# Nanobody substitutions against a DUF2141 domain

This site on a DUF2141 domain-containing protein from Sphingomonadales poses a mixed chemical problem. A binder has to accommodate strands bearing small and polar residues, loops carrying carboxylates, and a cluster of aromatic and aliphatic side chains. None of these binders has been made or assayed; all structures and binding effects are predictions.

Target: MTITIAGLRNDKGVVQYCAAPRGSAFPDCEGTGVISGSVPISGQSATITLPRLANGEWAIAVFHDRNANGELDTFAGIPREGYGFSRNPGFRPRAPRFDEAVIELAGNANIDIRMRYLF

Starting nanobody: QVQLQESGGGLVQAGDSLRLSCTTSGSISSIHFVGWFRQAPGEEREFGASIYSDGSTYYADSVKGRFTISRDNAKNTVYLQMNSLKAEDTAVYYCAANLRAFSFTSGTERYWGQGTQVTVSS

Predicted structure:
Amino acid sequence: MTITIAGLRNDKGVVQYCAAPRGSAFPDCEGTGVISGSVPISGQSATITLPRLANGEWAIAVFHDRNANGELDTFAGIPREGYGFSRNPGFRPRAPRFDEAVIELAGNANIDIRMRYLF
Amino acid sequence: QVQLQESGGGLVQAGDSLRLSCTTSGSISSIHFVGWFRQAPGEEREFGASIYSDGSTYYADSVKGRFTISRDNAKNTVYLQMNSLKAEDTAVYYCAANLRAFSFTSGTERYWGQGTQVTVSS
């Protein structure tokens, strides 16, 4: 799976990511089978490559960690950093459900995620 | 819940090397982020180096090229190898961990160790 991140506000810090299988606590990226990590930013984009992801249903979440300290700062449960999800669901005053971000992986996939900044 | 214990601090001379250890109470391969931070007297705690669950690493500019973060999953331990130590590296070094990548409902939950003193004399 190759994930292209677009619409990053700047190139400071890193993009942190989570690939969560069905049955995980998405978008709280914890549980068995969750894949997580970070990638560098180039210009206003970043690329995440997950070559060994098992076939099946996945949801992807990302955030722009501007100081690379590993923390997502929130205000009233809404991220203060840039964030994004697979399938680019429209804004709601809640986190997306797994089914709103789910992708079916069968072999290779190319996923585009557009970053959102509310602040 | 995760508990973190730092070890390996001490007094060394400038130019020496030192390896810090951070042992976790849980499986380290399932922890999203483990990082080393440091706080010099009278200063704010600053980020040094981190390792993510996929093995990717990140370094602050002040330590890049001199410090190396690594892990041993069998021992549930993260290491900070500090080479070419300087007087300005004198600080209390803290290990920190985030169990999950992020939480949109409560933000990032972080656990801290108690710290280990590193003193670099000239």

Numbering is sequential along each chain, not by an antibody scheme.

1. Thr108→Ser removes a methyl group from the binder's CDR3, where threonine lies against target Glu71 and hydrogen-bonds to the Leu72 backbone. When it is introduced into the starting design, predicted binding is weakened. No reliable pose emerges. Serine keeps the hydroxyl, so the methyl may supply packing or orient that bond. Thr108 stays.

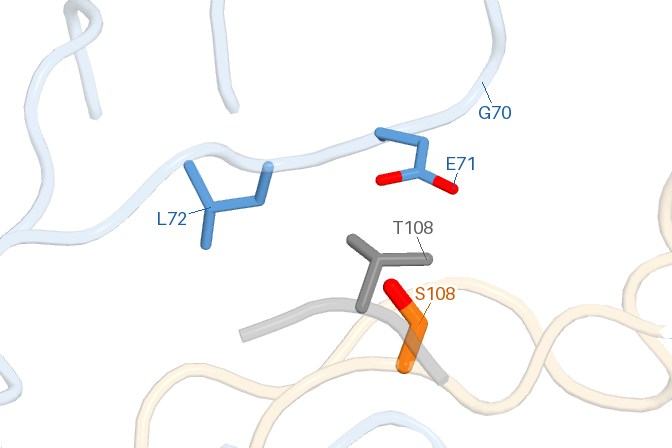
Thr108→Ser beside target Gly70, Glu71 and Leu72, with the old side chain gray, the new one orange and the target blue. Throughout, dashed lines are the polar contacts of just the one model drawn; the text counts only contacts that most of the models share.

2. Phe33→Leu replaces a CDR1 ring that rests on target Asn69 and Gly70. The variant is predicted to perform worse than the running best and is dropped. Its placement is uncertain, but branched leucine plausibly covers this loop less well than a flat ring.

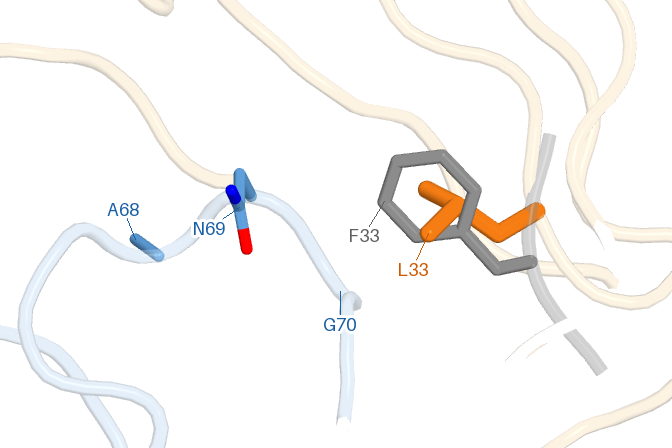
Phe33→Leu beside target Ala68, Asn69 and Gly70.

3. Tyr52→Pro changes a CDR2 residue that contacts target Gln16, Gly37 and Ser38. Against the running best, it likely loses on predicted binding. The model cannot settle on a bound arrangement. Proline removes the aromatic surface and restricts the backbone, and either could be costly. Tyr52 stays.

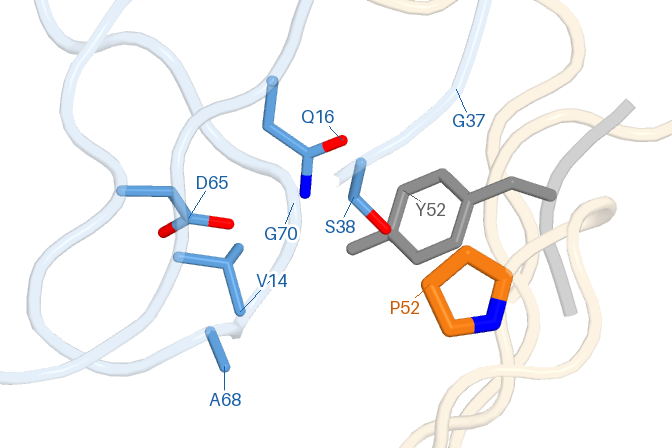
Tyr52→Pro with target residues including Gln16, Gly37 and Ser38.

4. Phe33→Arg puts a flexible cation in place of the ring over target Asn69 and Gly70. With this substitution, computed binding is weakened, and Phe33 is retained. No trustworthy contacts are available; burying a charge against these neutral residues may be unfavorable.

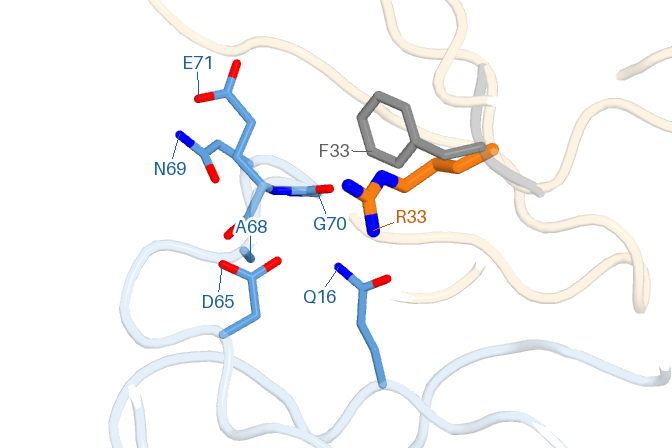
Phe33→Arg, overlaid on the earlier design's pose, near target Asp65, Asn69, Gly70 and Glu71.

5. Ser103→Asp replaces a CDR3 hydroxyl that hydrogen-bonds to target Asp28. The variant is predicted to outperform the running best and is carried forward. The new carboxylate sits close to that of Asp28, where repulsion would be expected, so the contacts do not explain the gain.

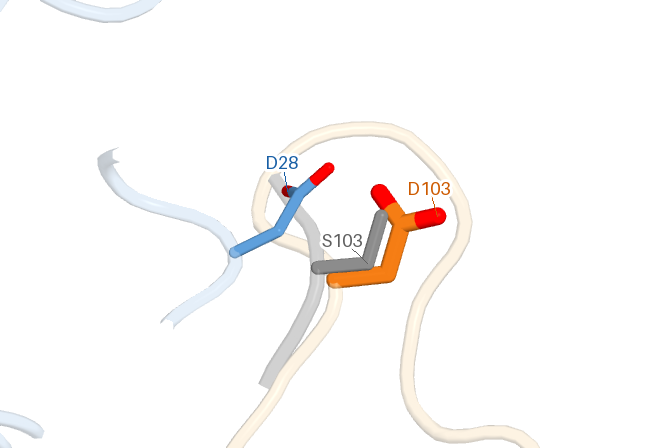
Ser103→Asp beside target Asp28.

6. Ser53→Thr adds a methyl to a CDR2 residue that only grazes target Ser36 in the current model. It is expected to lose to the running best on binding, so Ser53 stays. The pose is unresolved, though branching may crowd the approach to the target strand.

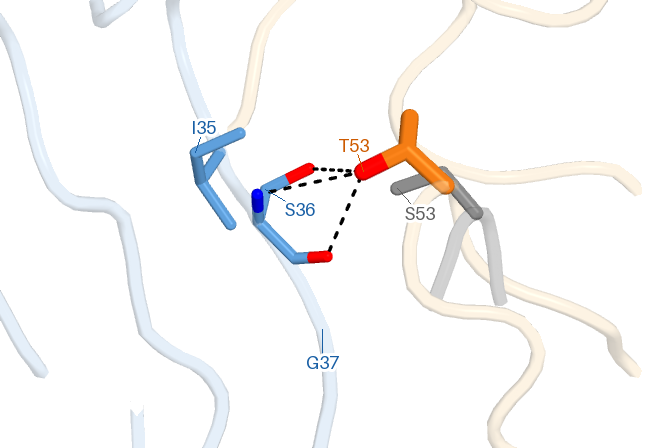
Ser53→Thr beside target Ile35, Ser36 and Gly37.

7. Asp54→Asn neutralizes a CDR2 residue that hydrogen-bonds to target Tyr17, shares a backbone hydrogen bond with Ser36 and lies against Ser36 and Gly37. When it enters the running best, predicted binding improves, and it is kept. Asn54 retains the Gly37 contact and bonds to the target's Ser38 backbone. Elsewhere, binder Ala101 and Phe102 gain contacts with target Cys29, while binder Tyr52 loses its bond to Gln16. An amide may suit this strand because it can donate hydrogen bonds and is easier to desolvate than a carboxylate.

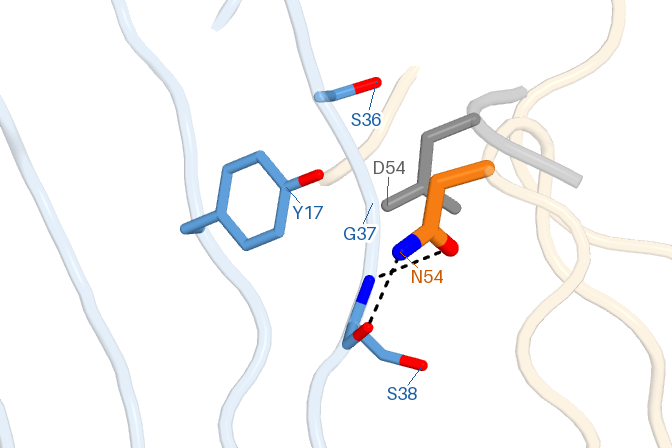
Asp54→Asn with target Tyr17, Ser36, Gly37 and Ser38.

8. Phe33→Tyr adds a hydroxyl to the ring covering target Asn69 and Gly70. The variant is computed to perform on par with the running best, which keeps Phe33. Tyrosine preserves both contacts and adds a hydrogen bond to the Asn69 backbone, without evident benefit. Taken with the leucine and arginine results, this suggests that the aromatic ring is what matters.

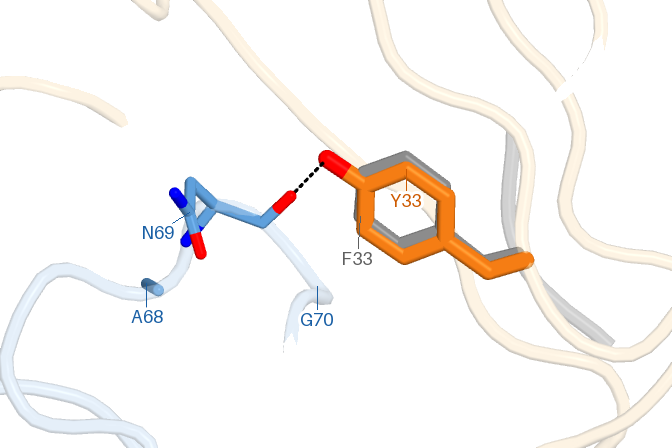
Phe33→Tyr beside target Ala68, Asn69 and Gly70.

9. Ser56→His enlarges a CDR2 residue that hydrogen-bonds to target Ser38. Against the running best, it likely wins on predicted binding and is adopted. Histidine keeps a bond to Ser38 and spreads across target Val14, Ser38, Val39 and Pro40. The ring probably helps by reaching nonpolar surface while still satisfying its polar partner.

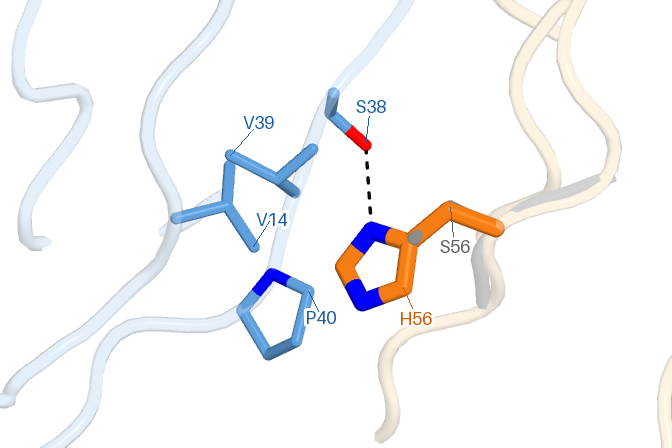
Ser56→His with target Val14, Ser38, Val39 and Pro40.

10. Ser53→Asp places a charge where serine now bonds to the backbone of target Ser36. Predicted binding is greatly weakened, and the substitution is discarded. Asp53 only skims target Ser36, Gly37 and Ser38. Despite new contacts elsewhere, binder Asn54 loses target Tyr17 and Gly37, and binder His56 loses its packing against Ser38. Since neutral threonine also fares worse, limited room seems likely, with charge perhaps adding to the penalty.

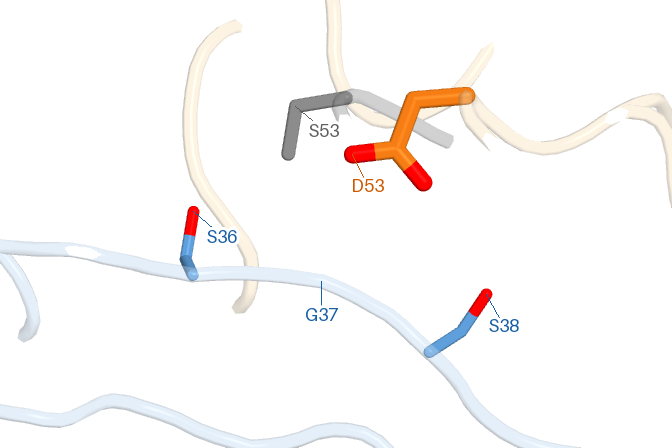
Ser53→Asp beside target Ser36, Gly37 and Ser38.

11. Asp103→Arg reverses the charge of the binder residue lying against target Asp28. The variant is predicted to match the running best, so Asp103 stays. Arginine contacts target Asp28 and Glu30 and forms a salt bridge with the latter. That opposite charges fare alike suggests that charge pairing does not govern this position.

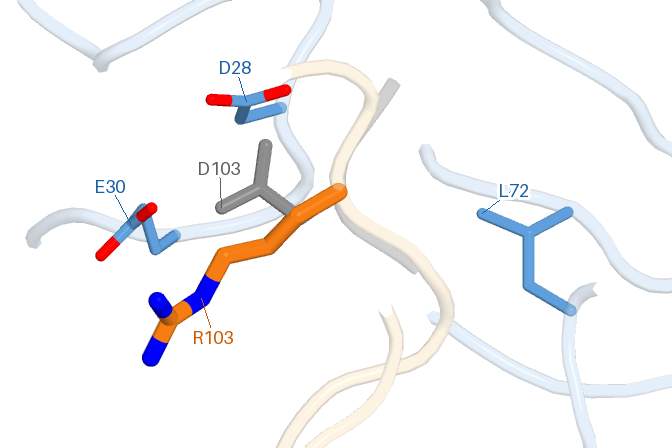
Asp103→Arg with target Asp28, Glu30 and Leu72.

12. Phe104→His alters a CDR3 ring nestled among target Pro27, Leu72, Pro79, Tyr83 and Phe85, with its backbone bonded to Asp28. It is expected to lose on binding against the running best, and Phe104 stays. Histidine keeps the backbone bond, adds another bond to Asp28 and touches target Ala95, but gives up the phenyl ring's packing partners. The polar gain apparently cannot repay the lost hydrophobic burial.

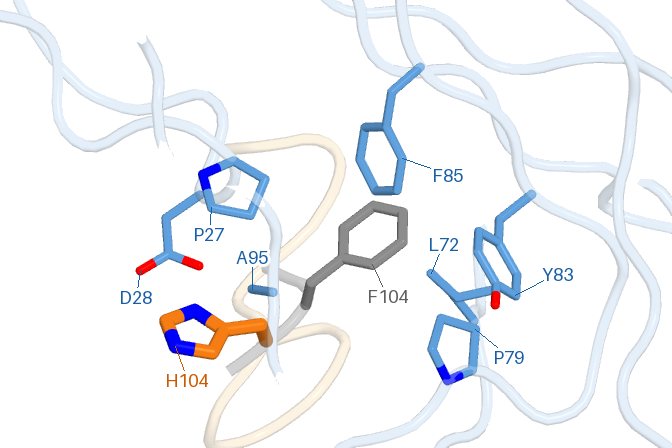
Phe104→His among target Pro27, Asp28, Leu72, Pro79, Tyr83, Phe85 and Ala95.

13. Asn54→Lys replaces an amide that, in the current model, touches target Gly37 and bonds to Tyr17 and the Ser38 backbone. When it is introduced, computed binding is sharply weakened, so Asn54 stays. Lysine merely brushes target Ser36, and binder His32 and Ser53 lose their bonds to that residue, although contacts form elsewhere. Asparagine outperforms both charged residues tried here, which points to a preference for a compact, neutral hydrogen-bonding group.

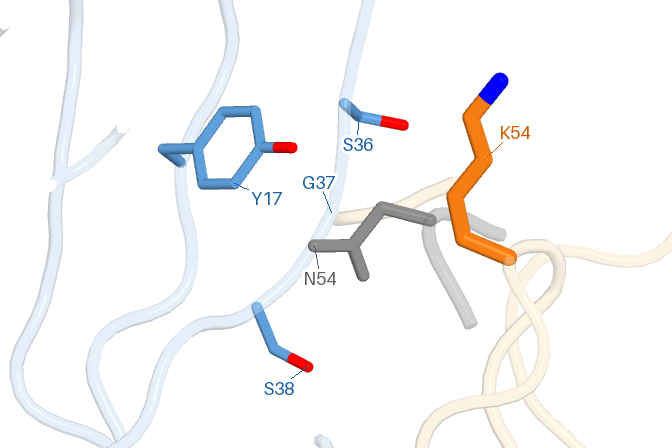
Asn54→Lys with target Tyr17, Ser36, Gly37 and Ser38.

14. Ser50→Thr adds a methyl to a CDR2 residue in marginal contact with target Ala68. The variant is predicted to perform worse than the running best and is set aside. Threonine touches Ala68 just as lightly, leaving the loss unexplained by contacts.

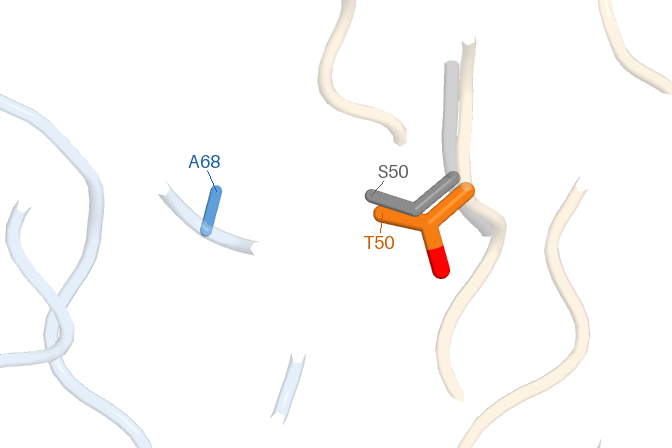
Ser50→Thr beside target Ala68.

15. Phe102→Pro replaces a CDR3 residue that contacts target Gln16, Tyr17, Cys18, Ala61, Phe63 and Leu72 and shares a backbone hydrogen bond with Cys29. Against the running best, it likely wins on predicted binding and is kept. Proline retains only Gln16, Phe63 and Leu72. Binder Phe47, Ser50 and Tyr52 gain contacts with target Asn69, Ala68 and Val14, respectively, while hydrogen bonds from binder His32 and Ser53 to Ser36, and from Asn54 to Tyr17, disappear. A smaller, stiffer residue may preorganize CDR3 and let the nanobody settle differently.

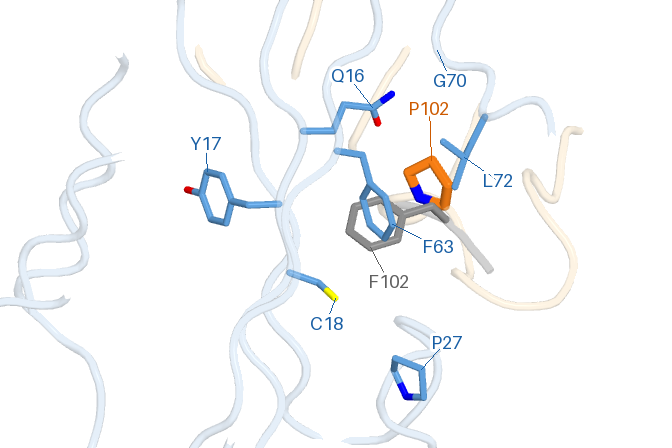
Phe102→Pro with target residues including Gln16, Tyr17, Cys18, Phe63 and Leu72.

The overall best design carries Asp54→Asn + Ser56→His + Phe102→Pro + Ser103→Asp. It is predicted to bind far better than the starting nanobody, and its interface is modelled with confidence.

Final sequence: QVQLQESGGGLVQAGDSLRLSCTTSGSISSIHFVGWFRQAPGEEREFGASIYSNGHTYYADSVKGRFTISRDNAKNTVYLQMNSLKAEDTAVYYCAANLRAPDFTSGTERYWGQGTQVTVSS

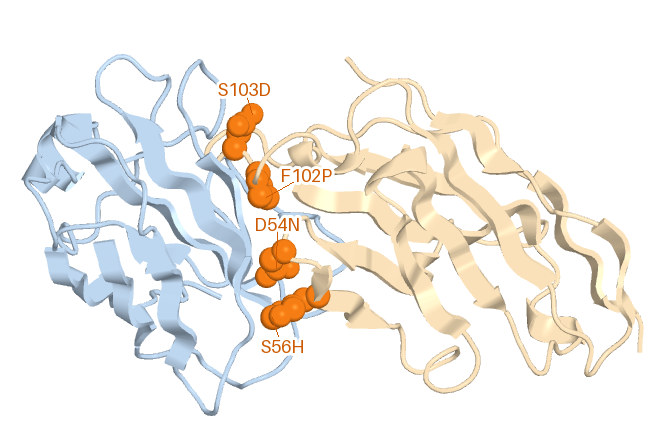
The whole final complex, with the target pale blue, the binder pale orange and the substituted side chains as orange spheres.

The predictions favor a binder anchored by aromatic rings: Phe104 in the target's hydrophobic cluster, phenylalanine or tyrosine at 33 over target Asn69 and Gly70, and Tyr52 across target Gln16 and Ser38. In the rest of CDR2, they favor serine at 50 and 53, neutral asparagine at 54 and histidine at 56. In CDR3, they prefer proline to phenylalanine at 102 and threonine to serine at 108, while 103 accepts aspartate or arginine. Binder Arg100 and Arg110 form modelled salt bridges with target Glu30 and Glu71, though no variant probes their importance.

The same predictions argue against giving up the ring at binder position 33 or 52, adding bulk at 50 or 53, placing a charge at 53 or 54, and exchanging the hydrophobic packing of 104 for polar contacts.